# Designing a minibinder for a thioredoxin domain-containing protein

The target was a thioredoxin domain-containing protein from Chloroflexota.

Target sequence: MDAVIPIGEAAPDVSLPDLVGRPHRLSHFRRRVVVVNFWSAECPHAARVDEEIHKLCCEWGDRVVWVSIASNANESLDLLRSVAAERALPLVLLDRNHQAADLFGAVTTPHLYVLDAQGILRYQGAFDDVTFRQKTPTRHYLAEAVAAVLAGKLPDPAQTPPYGCTIVRY

Starting binder: SLEEELRELLESEGDADMRYLRKEMRDLREAGENGLPPERMRTMMEQFMNTAREIIRRYRERARQ

Predicted complex (target, then binder):
């Protein structure tokens, strides 16, 4: 597993429009922990993870910002808006040209990144250890990583292989 | 039978592995229709086939148990 951004280094400060065209820059969220999820409206693995992160955000409150990045070339704006509303996603950013996906090294949806309050990458990988081989989680990687960062500690593991649908590029 | 279980799994709307495989197959077809270069198409197909083989192996192993 080759990380484009090493753990402990600053994440790229990407600027992307949301679903109504308003620009957002990741450095806008400094002073809070940021969970960045490379996301797909049609991926069943992304759908499961959306439900789980929603529950976690209720526990985290305002200390954590949840940002979804839609990088698939084949998902229309209407589809993204419809699904984001249905799932009550707080912020979905458009990355149709794969700028953010390339800078982060994202390969699947979901593919998760945890930035600390200073924008430093502390975790990247899967949401949990569910795969086609294991349907019940035994490790809750994202939750463990966010908890560690909120406690001023380093996540362990700091990275895992992501698991999900391949990001669609043309 | 194993064959019947596999058929039901492949046709199940609720099975996440099968929904994943169906989505990946559709994405491959659309990439071809959008003129993705043959080298990239081959890479996508190889990745799909590797994952599909692993899912099928898991399903067969479960059916034998």
């Amino acid at each position: 597993m080759d990380a484009v951004i090493p753990i402990g280094e600053a994440a790229p400060d990407v600027s992307l429009p949301d679903l109504v065209g308003r620009p957002h820059r990741l450095s806008h969220f400094r002073r809070r922990v940021v969970v960045v999820n490379f996301w797909s409206a049609e991926c069943p693995h992304a759908a499961r993870v959306d439900e789980e992160i929603h529950k976690l955000c209720c526990e985290w409150g305002d200390r954590v910002v949840w940002v979804s990045i839609a990088s698939n070339a084949n998902e229309s704006l209407d589809l993204l808006r419809s699904v984001a509303a249905e799932r009550a996603l707080p912020l979905v950013l458009l990355d149709r040209n794969h700028q953010a996906a390339d800078l982060f090294g994202a390969v699947t949806t979901p593919h998760l990144y945890v930035l600390d309050a200073q924008g430093i990458l502390r975790y990247q990988g899967a949401f949990d250890d569910v795969t086609f081989r294991q349907k019940t989680p035994t490790r809750h990687y994202l939750a463990e990583a966010v908890a560690a960062v909120l406690a001023g500690k380093l996540p362990d593991p700091a990275q895992t292989p992501p698991y999900g649908c391949t990001i669609v590029r043309y | 039978s194993l064959e019947e279980e596999l058929r039901e799994l492949l046709e199940s709307e609720g099975d996440a592995d099968m929904r994943y495989l169906r989505k990946e197959m559709r994405d491959l077809r659309e990439a071809g229709e959008n003129g993705l270069p043959p080298e990239r198409m081959r890479t996508m197909m190889e990745q799909f086939m590797n994952t599909a083989r692993e899912i099928i192996r898991r399903y067969r192993e479960r059916a034998r148990q």

Every structure and binding change described here was predicted by computation, and none was checked by experiment.

## Step 1: E54D

Predicted binding worsened with E54D. In the starting design, our first reference, E54 on binder helix 3 lay against target F132 and formed a salt bridge with R133. Aspartate keeps the charge but is one carbon shorter, so it may have lacked the reach. The variant could not be placed reliably, leaving its contacts unknown.

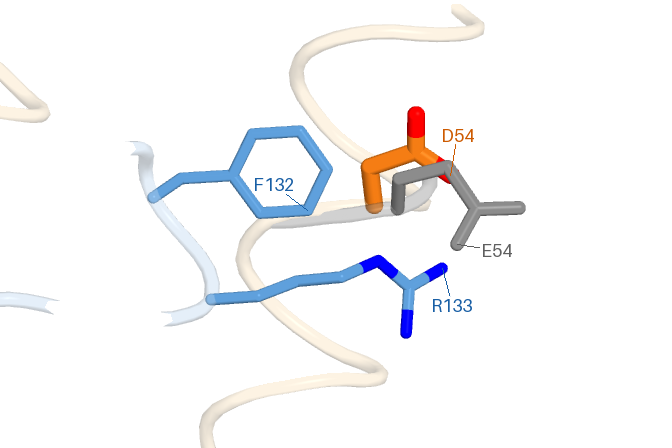
E54D near target F132 and R133, overlaid on the earlier pose, with the old side chain gray, the new one orange and target residues blue. Each close-up shows one of several predicted models, with close polar atoms joined by dashes; some don't hold up in repeat predictions, and the text doesn't count them.

## Step 2: D27N

If tested, D27N would be expected to finish far behind the reference. D27, on binder helix 2, had hydrogen-bonded to target N74 and rested against V168. Asparagine is nearly the same size, yet no dependable complex emerged, suggesting that the charged carboxylate mattered.

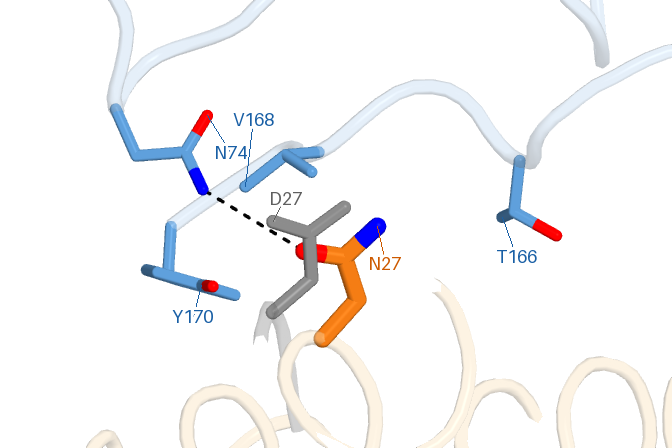
D27N beside target N74, T166, V168 and Y170.

## Step 3: R19Y, D27Q, I55E

Together, R19Y, D27Q and I55E yielded a binder predicted to grip much less firmly, with no clear binding position. R19 had touched target P44, D27 again lost its charge, and glutamate replaced the hydrophobic I55 against target F132. The last two changes were plausible culprits, but we could not separate them.

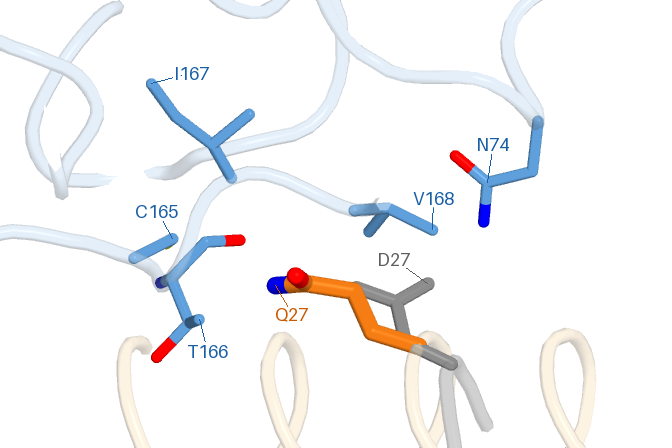
D27Q near target N74 and C165 through V168, overlaid on the earlier pose.

## Step 4: Y20W, E24R, R58Q

According to the model, Y20W, E24R and R58Q likely diminished binding greatly. Y20 had nestled against target H45 and C165, E24 had hydrogen-bonded to target T166, and R58 had lain along target F132, R133 and K135. A larger ring and a reversed charge may have disrupted helix 2's fit, though the geometry was too uncertain to tell.

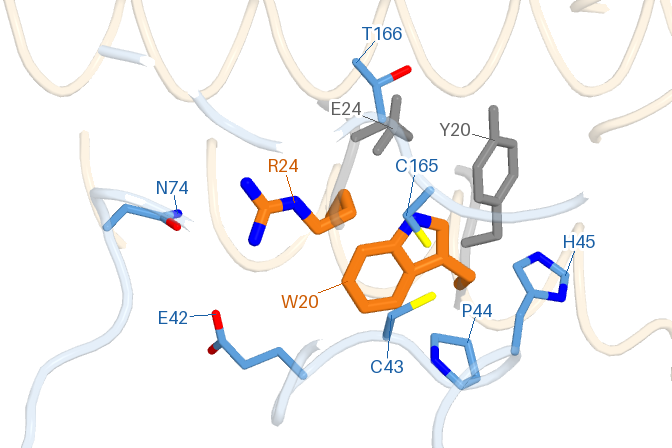
Y20W and E24R near target H45, C165 and T166.

## Step 5: R26H, E30R, E54F

With R26H, E30R and E54F, computed binding worsened sharply. The substitutions removed the binder side of the salt bridges to target E42 and R133, and replaced E30's hydrogen-bonding carboxylate beside target N74. Histidine, shorter and mostly neutral, is a poor stand-in for arginine, but without a trustworthy complex the cause stayed open.

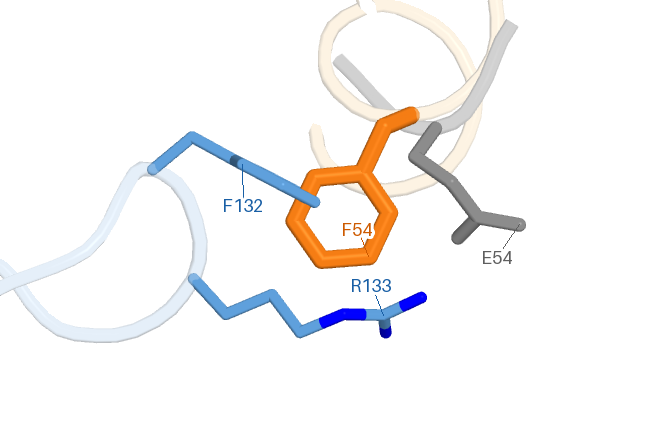
E54F near target F132 and R133, overlaid on the earlier pose.

## Step 6: R40E, I55L, R58E

A test of R40E, I55L and R58E would be expected to come out about level with the reference. Position 40 lost its faint contact with target R169 and Y170, while leucine kept position 55 against target F132. E58 also kept F132, but lost R58's backbone hydrogen bond and other contacts, along with a like-charge approach to target K135.

Elsewhere, binder Q47 gained a hydrogen bond to target T166, and binder R19 left P44. Gains and losses may have cancelled, and the starting design remained the reference.

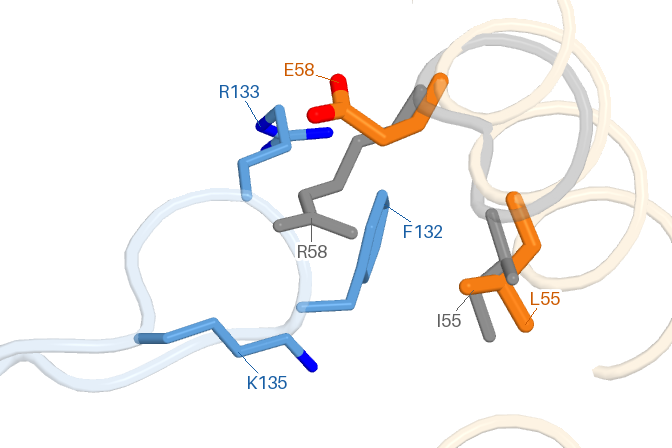
R58E and I55L beside target F132, R133 and K135.

## Step 7: Y20T, E24D, D27E

Y20T, E24D and D27E gave a binder with a far weaker predicted grip and no settled position. Threonine removed the ring against target H45 and C165, while the acids facing target T166 and N74 exchanged lengths. Preserving the net charge was evidently not enough.

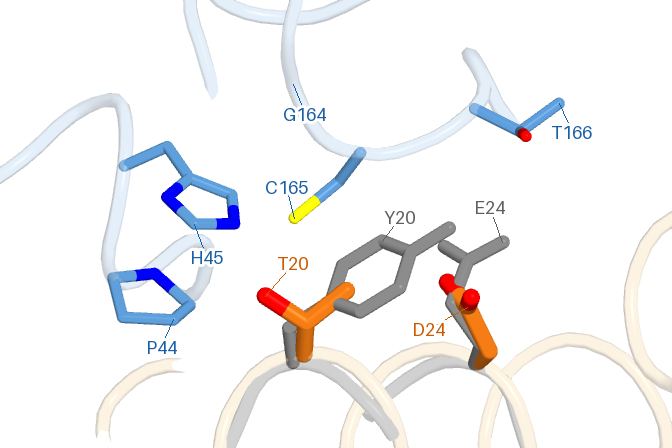
E24D and Y20T near target H45, C165 and T166, overlaid on the earlier pose.

## Step 8: L36M

The model indicated that L36M likely enhanced binding, and this variant became the reference. L36, in the binder loop between helices 2 and 3, had leaned on target Y170, whereas the more flexible methionine made no lasting target contact. The contacts did not explain the gain.

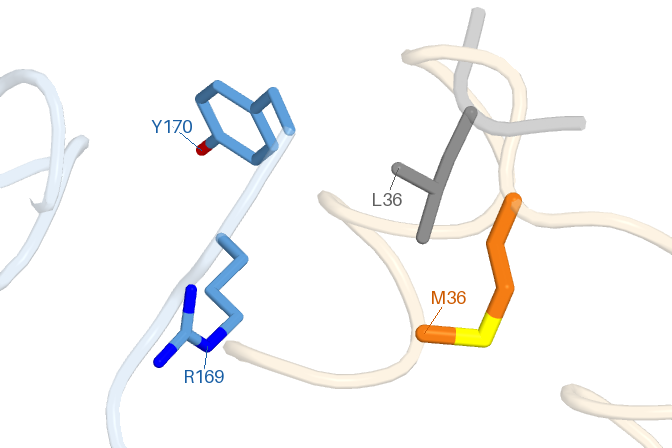
L36M near target R169 and Y170.

## Step 9: E24M, R40V, E54Q

Modelled binding with E24M, R40V and E54Q worsened greatly, and the complex became uncertain. Methionine could not reproduce E24's hydrogen bonds to target T166. Valine removed a positive charge near target R169, which sounds helpful, and glutamine neutralized E54, which now touched only target F132. Position 24 was a reasonable but unproven suspect.

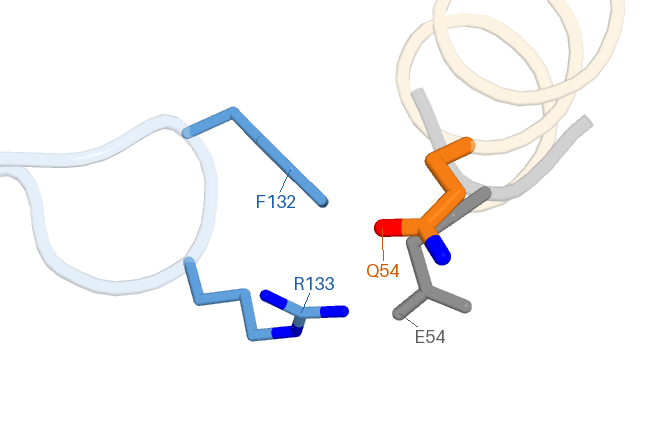
E54Q near target F132 and R133, overlaid on the earlier pose.

## Step 10: E24D

On its own, E24D was predicted to fall far behind the reference. E24 had touched target C165 and hydrogen-bonded to T166, including its backbone. The aspartate variant had no reliable placement. Since the charge was unchanged, we could infer that glutamate's extra length mattered.

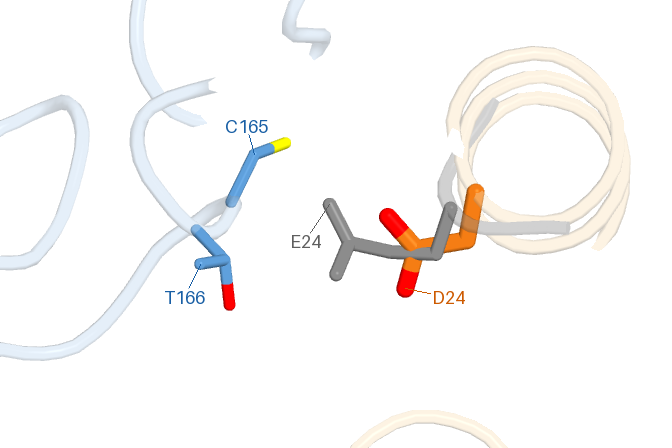
E24D beside target C165 and T166.

## Step 11: I55R

I55R yielded a binder expected to hold the target much less firmly, with no convincing complex. Isoleucine had sat against target F132. Leucine was tolerated here, while both charged replacements appeared in much poorer designs, so this spot probably needed a compact hydrophobic side chain.

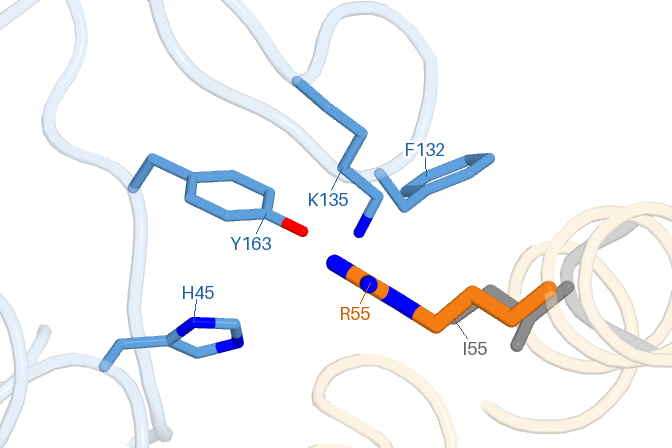
I55R near target H45, F132, K135 and Y163, overlaid on the earlier pose.

## Step 12: A16V, K23R, E54M

By the model's account, A16V, K23R and E54M likely weakened binding severely. A16 had grazed target P44, K23 had fitted against target E42 and C43, and E54 had touched target F132. Branched valine or arginine's broad tip might have crowded the target's 42–44 stretch, but the prediction was too unclear to show it.

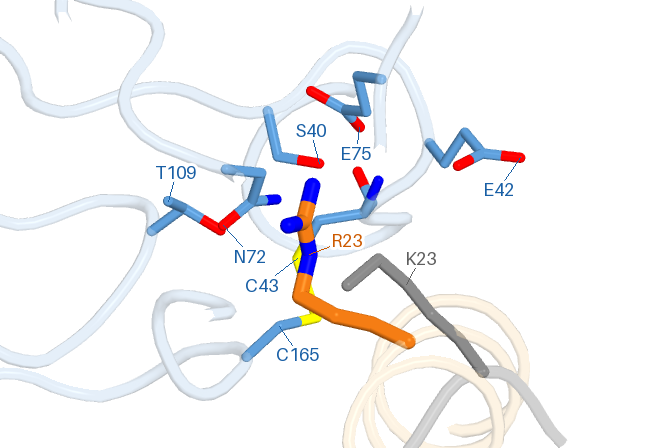
K23R near target E42, C43 and C165, overlaid on the earlier pose.

## Step 13: D17Y, N34E, P37I

With D17Y, N34E and P37I, predicted binding dropped steeply. Tyrosine could not maintain D17's salt bridge to target K135, and glutamate put a charge where N34 had met target Y170. P37 had no persistent contact, but may have shaped the binder's loop. No firm placement emerged to distinguish these effects.

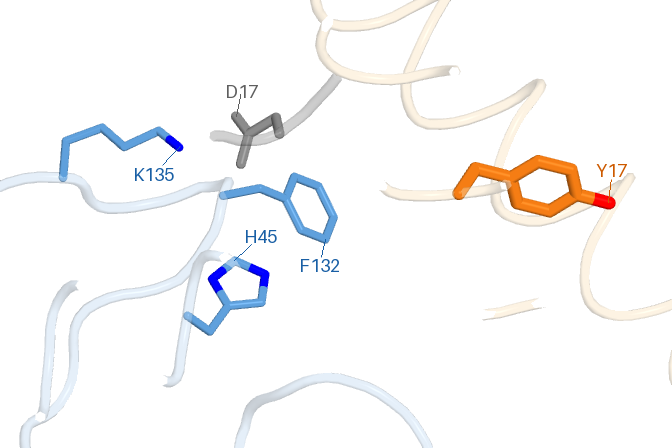
D17Y near target H45, F132 and K135, overlaid on the earlier pose.

## Step 14: E11R, M36L, R58F

If tested, E11R, M36L and R58F would be expected to come out ahead, so they formed the new reference. Position 11, on helix 1, stayed clear of the target, and the restored L36 just brushed target R169. F58 kept arginine's contacts with target F132 and R133, plausibly offering a better partner for both an aromatic ring and a positive charge.

Binder D17 also gained contact with F132 as E54 lost it, and binder A31 reached target Y170. No substitution could be credited alone.

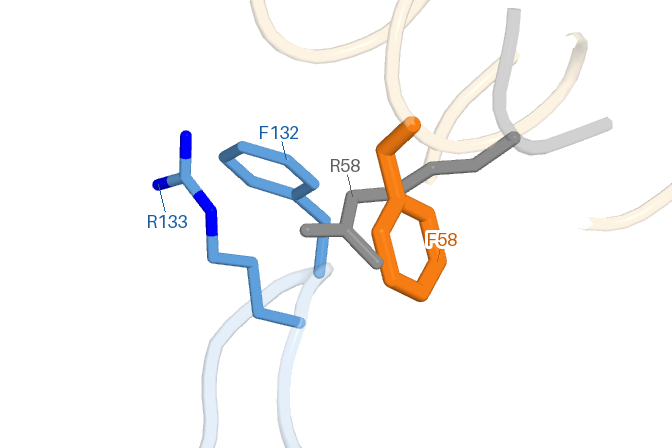
R58F beside target F132 and R133.

## Step 15: D17E, R19P, E30R

D17E, R19P and E30R yielded a binder predicted to grip more firmly, and all were carried forward. E17 retained target F132 and the K135 salt bridge, while P19 still met target P44. R30 traded a hydrogen bond with target N74 for a salt bridge with E42. That pairing may have helped, although E30R had also appeared in step 5's much weaker combination.

Around them, binder K23 reached target P44, binder L36 regained target Y170, and binder D27 moved near the like-charged E42. Binder A31 lost its packing against Y170, and binder E24 its hydrogen bond to target T166.

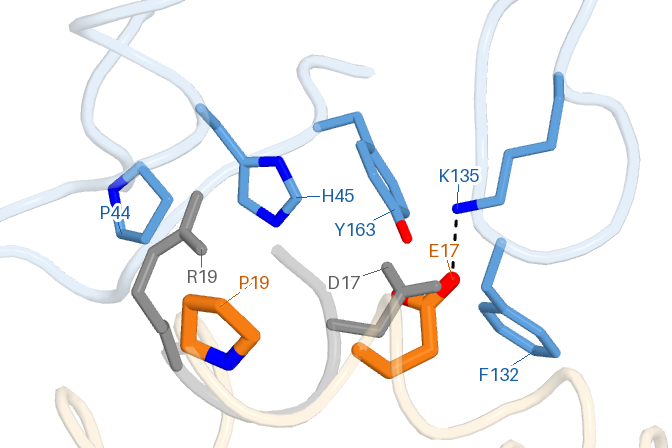
D17E and R19P near target P44, H45, F132 and K135.

## Step 16: E24L, R30I, Y59F

The model suggested that E24L, R30I and Y59F likely diminished binding greatly. E24 now only skimmed target C165 and T166. Isoleucine could not keep R30's bridge to target E42, and phenylalanine lacked the hydroxyl that linked Y59 to target F132's backbone. Losing these polar groups may explain why no clear complex emerged.

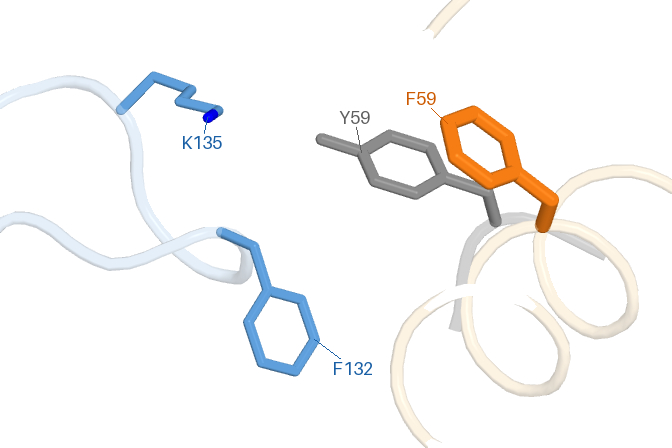
Y59F near target F132 and K135, overlaid on the earlier pose.

## Step 17: Y20L, E24Y, A31Y

Computed binding with Y20L, E24Y and A31Y worsened markedly. Leucine removed the ring against target H45 and C165, while bulky tyrosines replaced residues lightly touching target T166 and Y170. Light contact need not mean spare room, although the uncertain placement could not establish a clash.

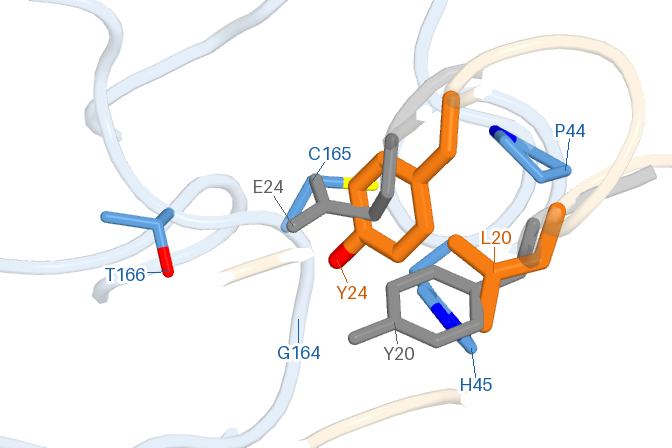
Y20L and E24Y near target H45, C165 and T166.

## Step 18: E17N, L36F, F58A

In a test, E17N, L36F and F58A would be expected to trail the reference by a wide margin. Asparagine lacked the charge for target K135, phenylalanine added bulk by target Y170, and alanine removed the ring against target F132 and R133. The complex was unresolved, perhaps because positions 17 and 58 both lost support near F132.

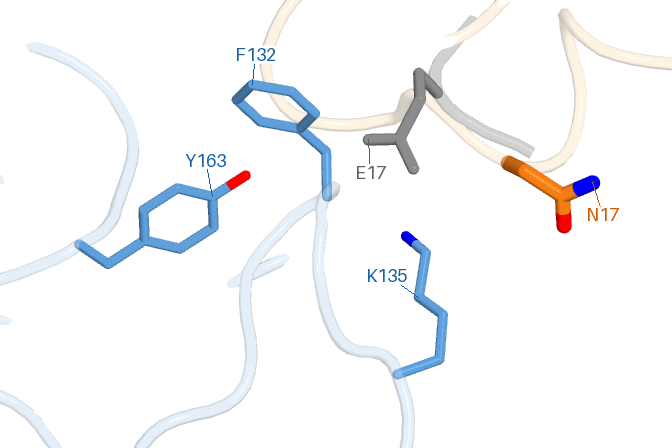
E17N near target F132, K135 and Y163, overlaid on the earlier pose.

## Step 19: A31S, E54M, F58L

A31S, E54M and F58L produced a binder with a much looser predicted grip and no dependable position. A31 had only grazed target Y170, and E54 target F132 and R133, whereas F58 had rested fully against the latter pair. Leucine may have been a poor substitute for that ring, but every design that changed E54 also fared worse.

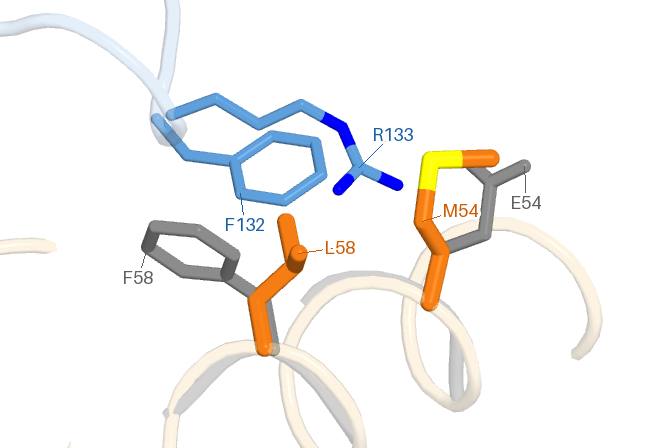
E54M and F58L near target F132 and R133, overlaid on the earlier pose.

## What the target wants from a binder

The best design was that of step 15, predicted to bind far better than the start, with a confidently modelled interface. It carried E11R, D17E, R19P, E30R and R58F, with position 36 back to leucine.

Final binder: SLEEELRELLRSEGDAEMPYLRKEMRDLRRAGENGLPPERMRTMMEQFMNTAREIIRFYRERARQ

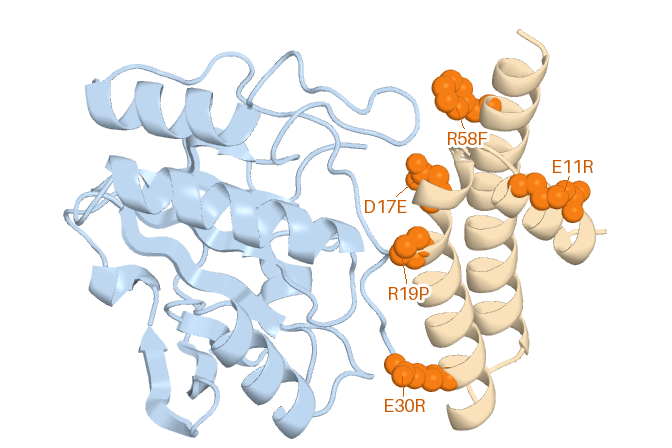
The final complex, with the target pale blue, the binder pale orange and side chains that differ from the start as orange spheres.

The predictions favored surrounding target F132 with a compact hydrophobic residue at binder position 55, phenylalanine at 58 and Y59's hydrogen bond to the backbone. An acid at binder position 17 paired with neighboring target K135.

Along binder helix 2, they favored P19, Y20 and K23 against the target's 42–45 stretch and C165, arginines at 26 and 30 facing target E42, and D27 beside target N74 and V168. Binder N34 and L36 covered target Y170, and binder R40 hydrogen-bonded to target R169's backbone. Most of these preferences came from combined substitutions and remained tentative.

The clearest warnings came from single substitutions. The predictions argued against neutralizing binder D27, putting arginine at 55, or shortening E24 or E54, even though those glutamates ended with only slight target contact.